Reshaping a minibinder against a bacterial C_GCAxxG_C_C family protein

The target was a bacterial protein of the C_GCAxxG_C_C family, or possibly one domain of it. The site was a patch of helices and connecting loops where charged side chains, exposed backbone and hydrophobic residues lay close together. The binder was a helical minibinder of 70 residues. All structures and binding effects described here were predicted by computation, and none was measured.

Target sequence: MSRAQDAVQSFRLGFSCSQAVLAAISEPLGLDRERALKISQAFGGGMARMGLTCGAVTGAMLAIGLKHGRTRPEDEEAKEKTYRLVHDFLRRFQDRHGSIVCRELIGVDLSSPEGHKLGAERGVFENLCPRFVADAVEILEQIL

Starting binder sequence: PSAEEQLSPEDFMELNEKARKIRRAVYRGGLSDEERREYRQELEEILEIAKEYNDGVIREMANKILRLIQ

Below, residues numbered up to 70 belong to the binder and higher numbers to the target. The binder's first helix ran across the site, from P9 and F12 beside target R122 to Y27 and R28 beside target D95. Its third helix faced the target stretch from R103 to D109. Each step was made on the parent sequence, the best design up to that point, and compared with it.

The first step combined M13A, R20K, R28L and D55Y, and ranked worse. In the parent, M13 rested on target L128, R20 hydrogen-bonded to H97, and R28 and D55 formed salt bridges with D95 and R122. Neutral replacements cannot keep those charge pairs, which may have contributed. The variant could not be placed reliably on the target, so its own contacts were unknown.

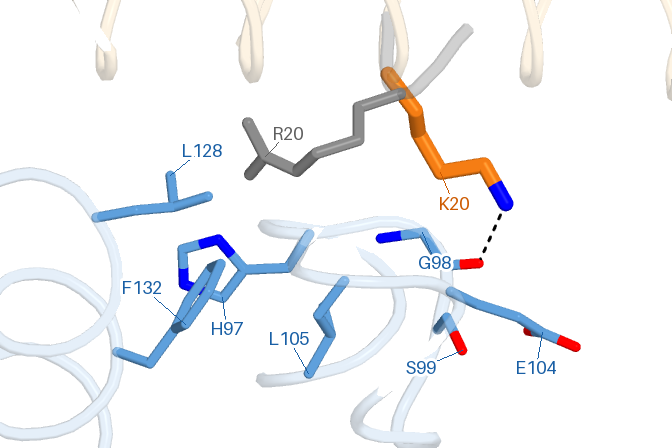
R20K near target H97, L105 and F132, with the old side chain in gray, the new one in orange and target residues in blue. Each close-up shows one of several predicted models, with close polar atoms joined by dashes; the description keeps to bonds found in a majority of the models.

Next, R23S and Y27F together were predicted to strengthen binding. The long R23 had reached the backbone of target E104, whereas the small serine hydrogen-bonded to the backbone of G98. Binder N16 picked up a bond to the E104 backbone. Without its hydroxyl, the ring at 27 lay against R91 and Q94 instead of Q94 and D95. Neither substitution could be credited alone, and the pair became part of the parent sequence.

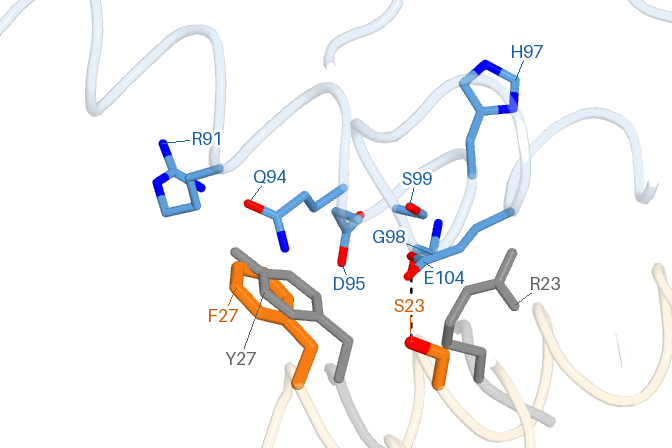
R23S and Y27F with target R91, Q94, G98 and E104.

M13F with F27Y was computed to be unfavorable. M13 had been lying against target R122 and L128, and F27 against R91 and Q94. The step put a rigid ring next to binder F12 and restored the hydroxyl at 27. No dependable model of the complex emerged to show which mattered.

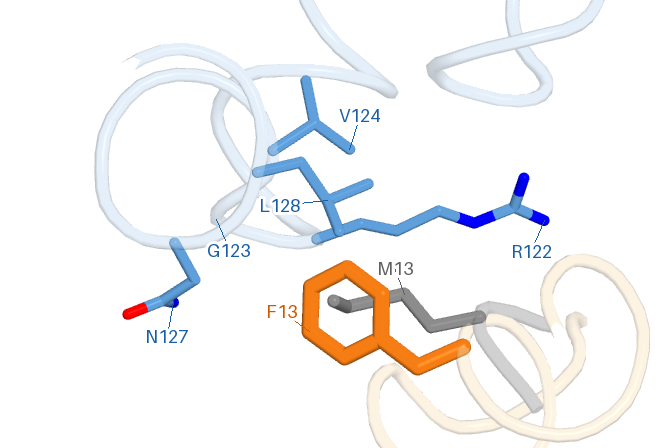
M13F near target R122, V124 and L128.

A variant carrying P9L, F12M, R24Q and R28Y ranked far worse. P9 and F12 had both leaned on target R122, while R24 lay along D95 to G98 and R28 paired with D95. Removing two positive charges near that aspartate was a plausible cost, although the variant's position on the target was uncertain.

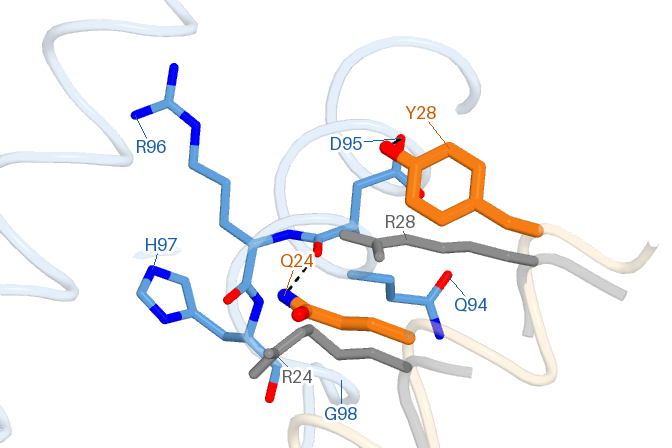
R24Q and R28Y beside target D95, R96 and H97.

Pairing M13F with S23M was predicted to diminish binding. Methionine could not reproduce the serine hydroxyl's bond to target G98, and the ring at 13 again had F12 as its neighbor. With no trustworthy binding geometry, the two effects could not be separated.

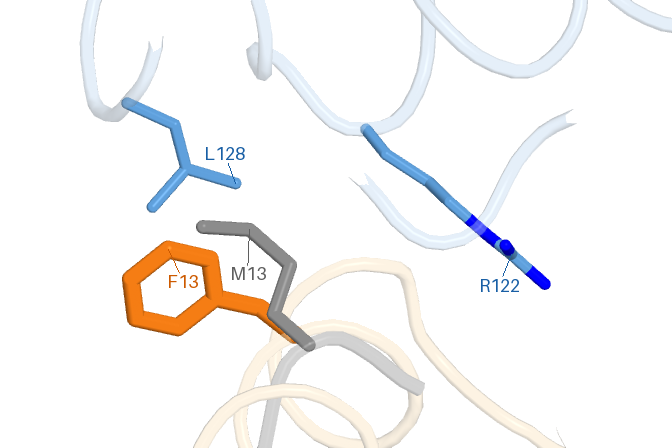
M13F with target R122 and L128.

With N16Y, F27M and V57Y, the design was predicted to bind much more weakly. N16 had hydrogen-bonded to the backbone of target E104 and L105, F27 had met R91 and Q94, and V57 had sat against R103 and the G107 to D109 loop. Tyrosines might have been too bulky so close to that loop, but the complex was too uncertain to confirm it.

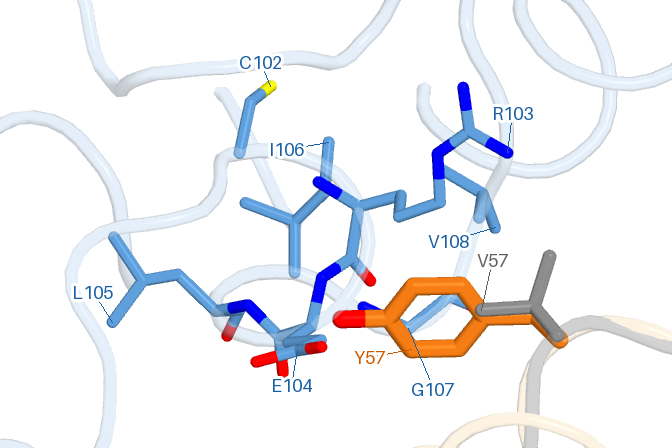
V57Y, laid onto the parent's pose, near target R103, G107 and V108.

The substitutions F12M and R24N were computed to be strongly unfavorable. They removed the ring next to target R122 and shortened the side chain that had run along D95 to G98. Asparagine has neither the reach nor the charge of arginine, though no reliable structure showed what it did instead.

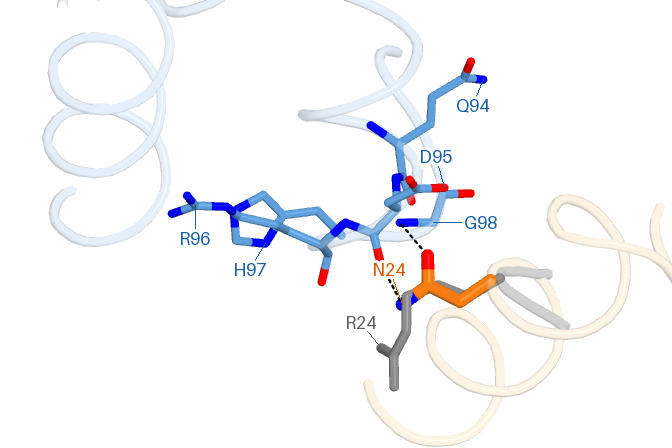
R24N beside target D95, R96, H97 and G98.

F12M, R24Y and R28S came next and ranked far worse. Tyrosine kept bulk at 24 but no charge, and serine could not replace the salt bridge from R28 to target D95. Again the binder's placement was unresolved. Every replacement of R24 so far had come with F12M, so either could have been responsible.

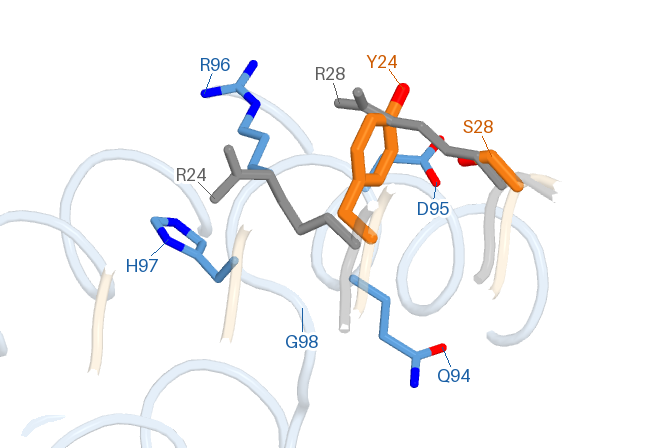
R24Y and R28S near target Q94, D95 and R96.

Introducing R20E, S23F, R24E and F27L was predicted to weaken binding greatly. R20 had donated hydrogen bonds to the backbone of target H97 and L105, which a charged glutamate cannot do, and R24E brought a negative charge toward D95. The contacts of S23 with G98 and of F27 with R91 and Q94 were also at stake. These explanations remained inferences, as no convincing complex was obtained.

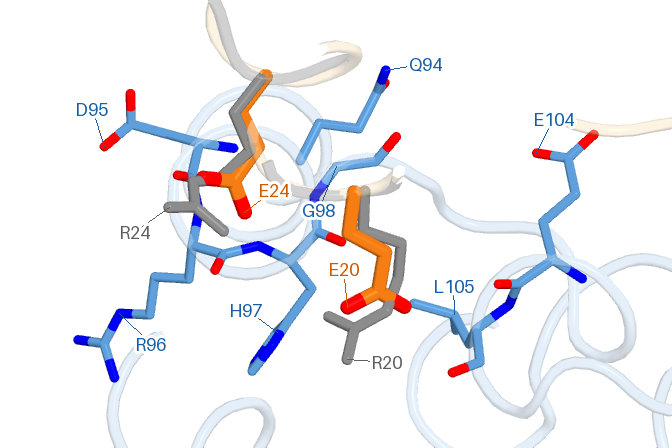
R20E and R24E, laid onto the parent's pose, with target D95, H97, E104 and L105.

M13L plus E60P ranked far worse. Leucine kept a hydrophobic side chain where M13 had met target R122 and L128, and E60 had only grazed R103. Proline lacks the backbone hydrogen that a helix needs, so it may have distorted the third helix. The variant had no well-defined position on the target.

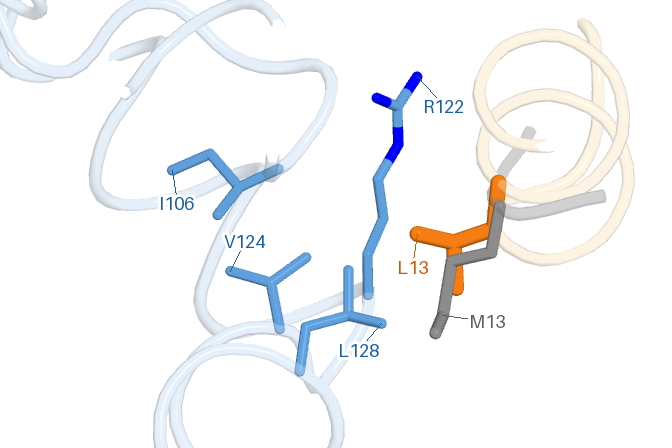
M13L near target R122, V124 and L128.

The combination F12G, M13F, S23M and F27Y was predicted to bind much more tightly. G12 kept only a glancing contact with target R122, while F13 spread across R122, V124, N127 and L128, reaching further than methionine had. Binder P9 also reached E121. M23 stayed against G98 without the serine's hydrogen bond, and Y27 returned to Q94 and D95.

The last three of these substitutions had all appeared in losing variants that kept F12. One reading was that removing the ring at 12 let a ring at 13 settle onto the target, although F12G was never tested alone. All four were carried forward.

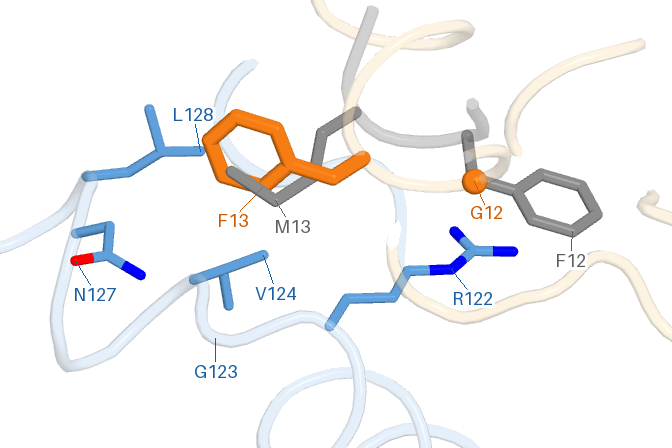
M13F and F12G with target R122, V124, N127 and L128.

On this new parent, F13V and Y27R were predicted to diminish binding. Valine touched only target R122, leaving V124, N127 and L128 uncovered. R27 merely brushed Q94 and G98, where tyrosine had rested on Q94 and D95, and binder R20 lost contact with F132. The smaller buried surface probably explained the decline.

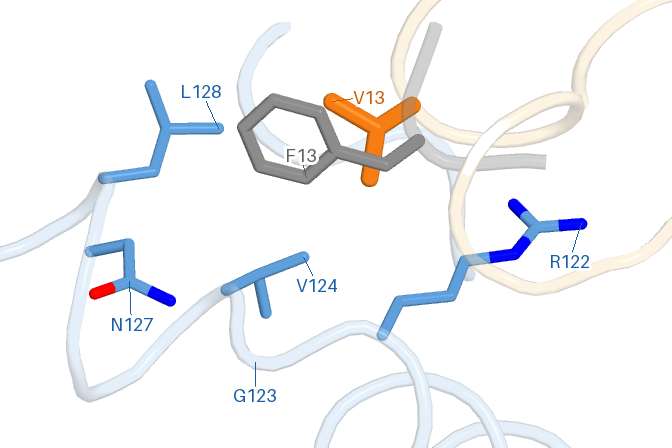
F13V beside target R122, V124, N127 and L128.

V57I with E60A ranked about the same, and the parent was kept. Isoleucine met the same target residues as valine: R103, G107, V108 and D109. Alanine gave up the faint contact between E60 and R103, suggesting that this glutamate contributed little.

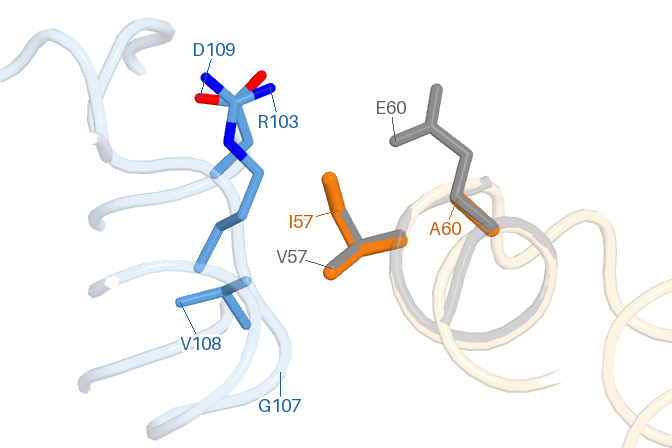
V57I and E60A with target R103, G107, V108 and D109.

For Y27M and E60L, predicted binding was essentially unchanged. Methionine kept the contact with target Q94 and exchanged D95 for G98, while L60 made no lasting contact. Binder N16 gained a bond to the L105 backbone, and R24 touched H97. A ring at 27 therefore seemed dispensable here, but neither substitution was adopted.

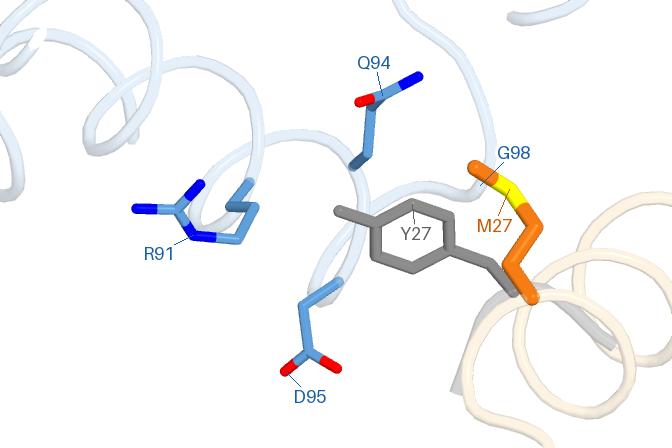
Y27M near target Q94, D95 and G98.

Together, N16E and R20K were computed to be strongly unfavorable. N16 had bonded to the backbone of target E104, and R20 to that of H97 and L105 while lying against L105 and F132. Glutamate loses the amide donor and adds a negative charge near E104. Lysine keeps arginine's charge but lacks its flat, many-pronged hydrogen-bonding group. Either could have mattered, since the variant yielded no credible complex.

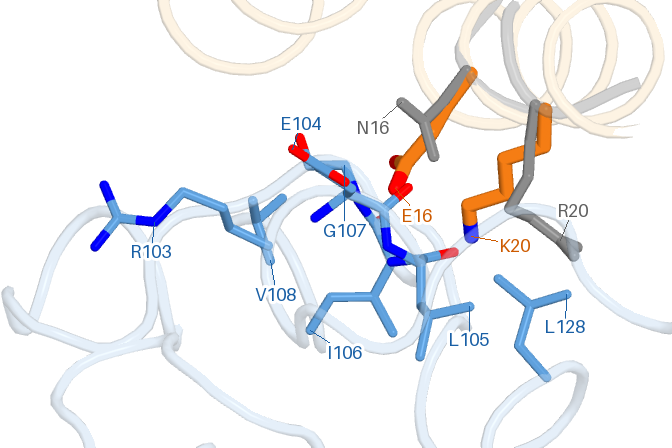
R20K and N16E, laid onto the parent's pose, near target E104, L105 and G107.

G56T, M61L and N63E, all in the third helix, were predicted to boost binding. L61 lay against target E104 just as methionine had, and positions 56 and 63 made no persistent contact before or after. The contacts did not explain the gain, though a steadier helix was one possibility. All three entered the parent sequence.

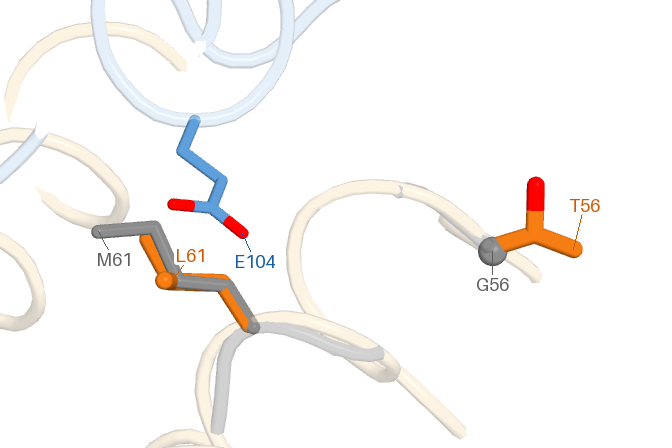
M61L and G56T with target E104.

The set A3S, G12A, K18A and Y27R ranked far worse. Positions 3 and 18 stayed clear of the target. A12 made fuller contact with R122, and R27 hydrogen-bonded to Q94 but no longer touched D95. Meanwhile, binder E17 lost its contact with L128, and R28 lost its salt bridge with D95. Those losses may have outweighed the new contacts.

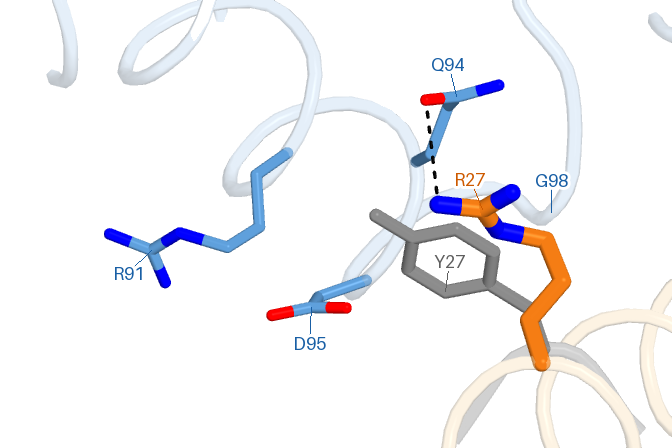
Y27R near target R91, Q94, D95 and G98.

A design with G12A, F13L and Y27R was predicted to bind more weakly. A12 again met target R122, but leucine held only L128 from the patch that F13 had covered, and R27 just skimmed Q94 and G98. Binder P9, N16 and E17 lost contacts with E121, G107 and L128, respectively, while R24 gained one with H97. As with valine, a smaller residue at 13 came with a thinner interface, though both variants also carried Y27R.

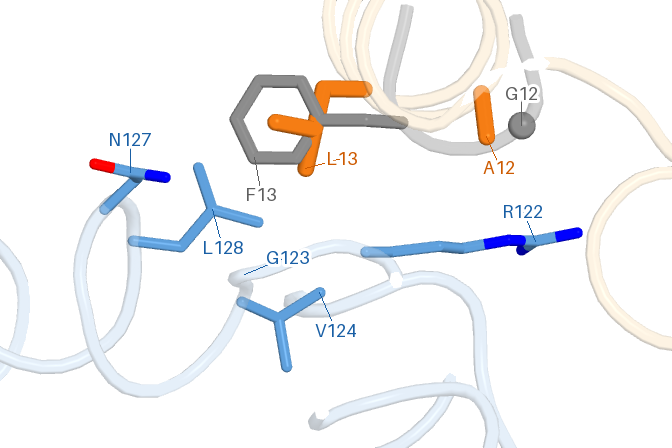
F13L and G12A with target R122, V124, N127 and L128.

A3E, G12F, F13M and E45R were predicted to weaken binding greatly. The step removed the F13 ring from its patch around target V124 and L128 and restored the original F12 and M13 pair, while positions 3 and 45 had made no stable contact. Reversing the earlier exchange was a likely contributor, but the variant could not be positioned with any certainty.

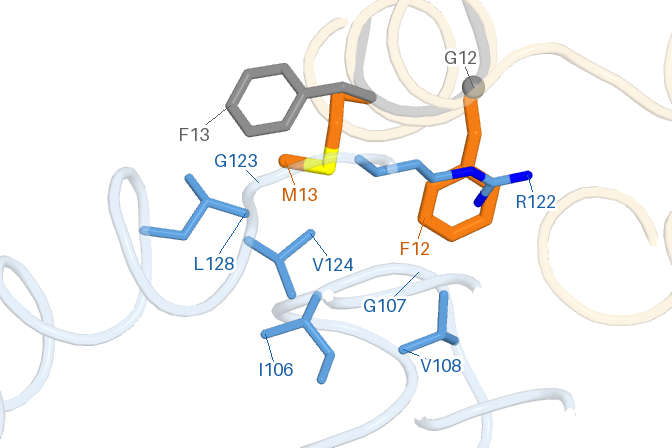
F13M and G12F, laid onto the parent's pose, near target R122, V124 and L128.

The best design overall came from the sixteenth step. It differed from the start by F12G, M13F, R23M, G56T, M61L and N63E, ranked far better than the starting design, and had a confidently predicted interface.

Final binder sequence: PSAEEQLSPEDGFELNEKARKIMRAVYRGGLSDEERREYRQELEEILEIAKEYNDTVIRELAEKILRLIQ

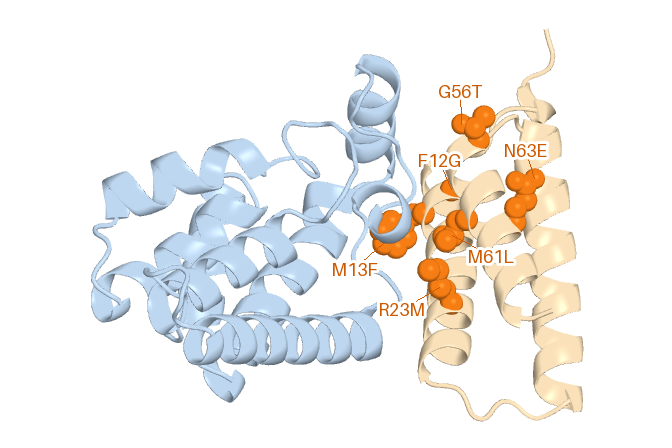
The final complex, with the target in pale blue, the binder in pale orange and side chains that differ from the start as orange spheres.

For this target, the predictions favored phenylalanine at binder position 13, covering R122, V124, N127 and L128, with glycine beside it at 12. Variants with rings at both positions ranked worse, as did those that replaced F13 with valine, leucine or methionine.

They also favored keeping hydrogen-bond donors along the first helix: N16 for the backbone of E104, R20 for that of H97 and L105, and R24 and R28 around D95 and R96. Every variant that replaced one of these ranked lower, even with lysine at 20, although none was changed alone. Methionine at 23 lay against G98 in the best design. Position 27 accepted tyrosine, phenylalanine or methionine in suitable backgrounds, whereas arginine appeared only in losing variants.

Around the third helix, the favored design had valine at 57 against the G107 to D109 loop, with isoleucine apparently also tolerated, and leucine at 61 against E104. D55 and K64 formed salt bridges with R122 and E104. Position 60 seemed to need no target contact. The predictions argued against proline there, bulky rings at 16 and 57, and acidic residues at 16, 20 and 24, with the caution that each was tested alongside other substitutions.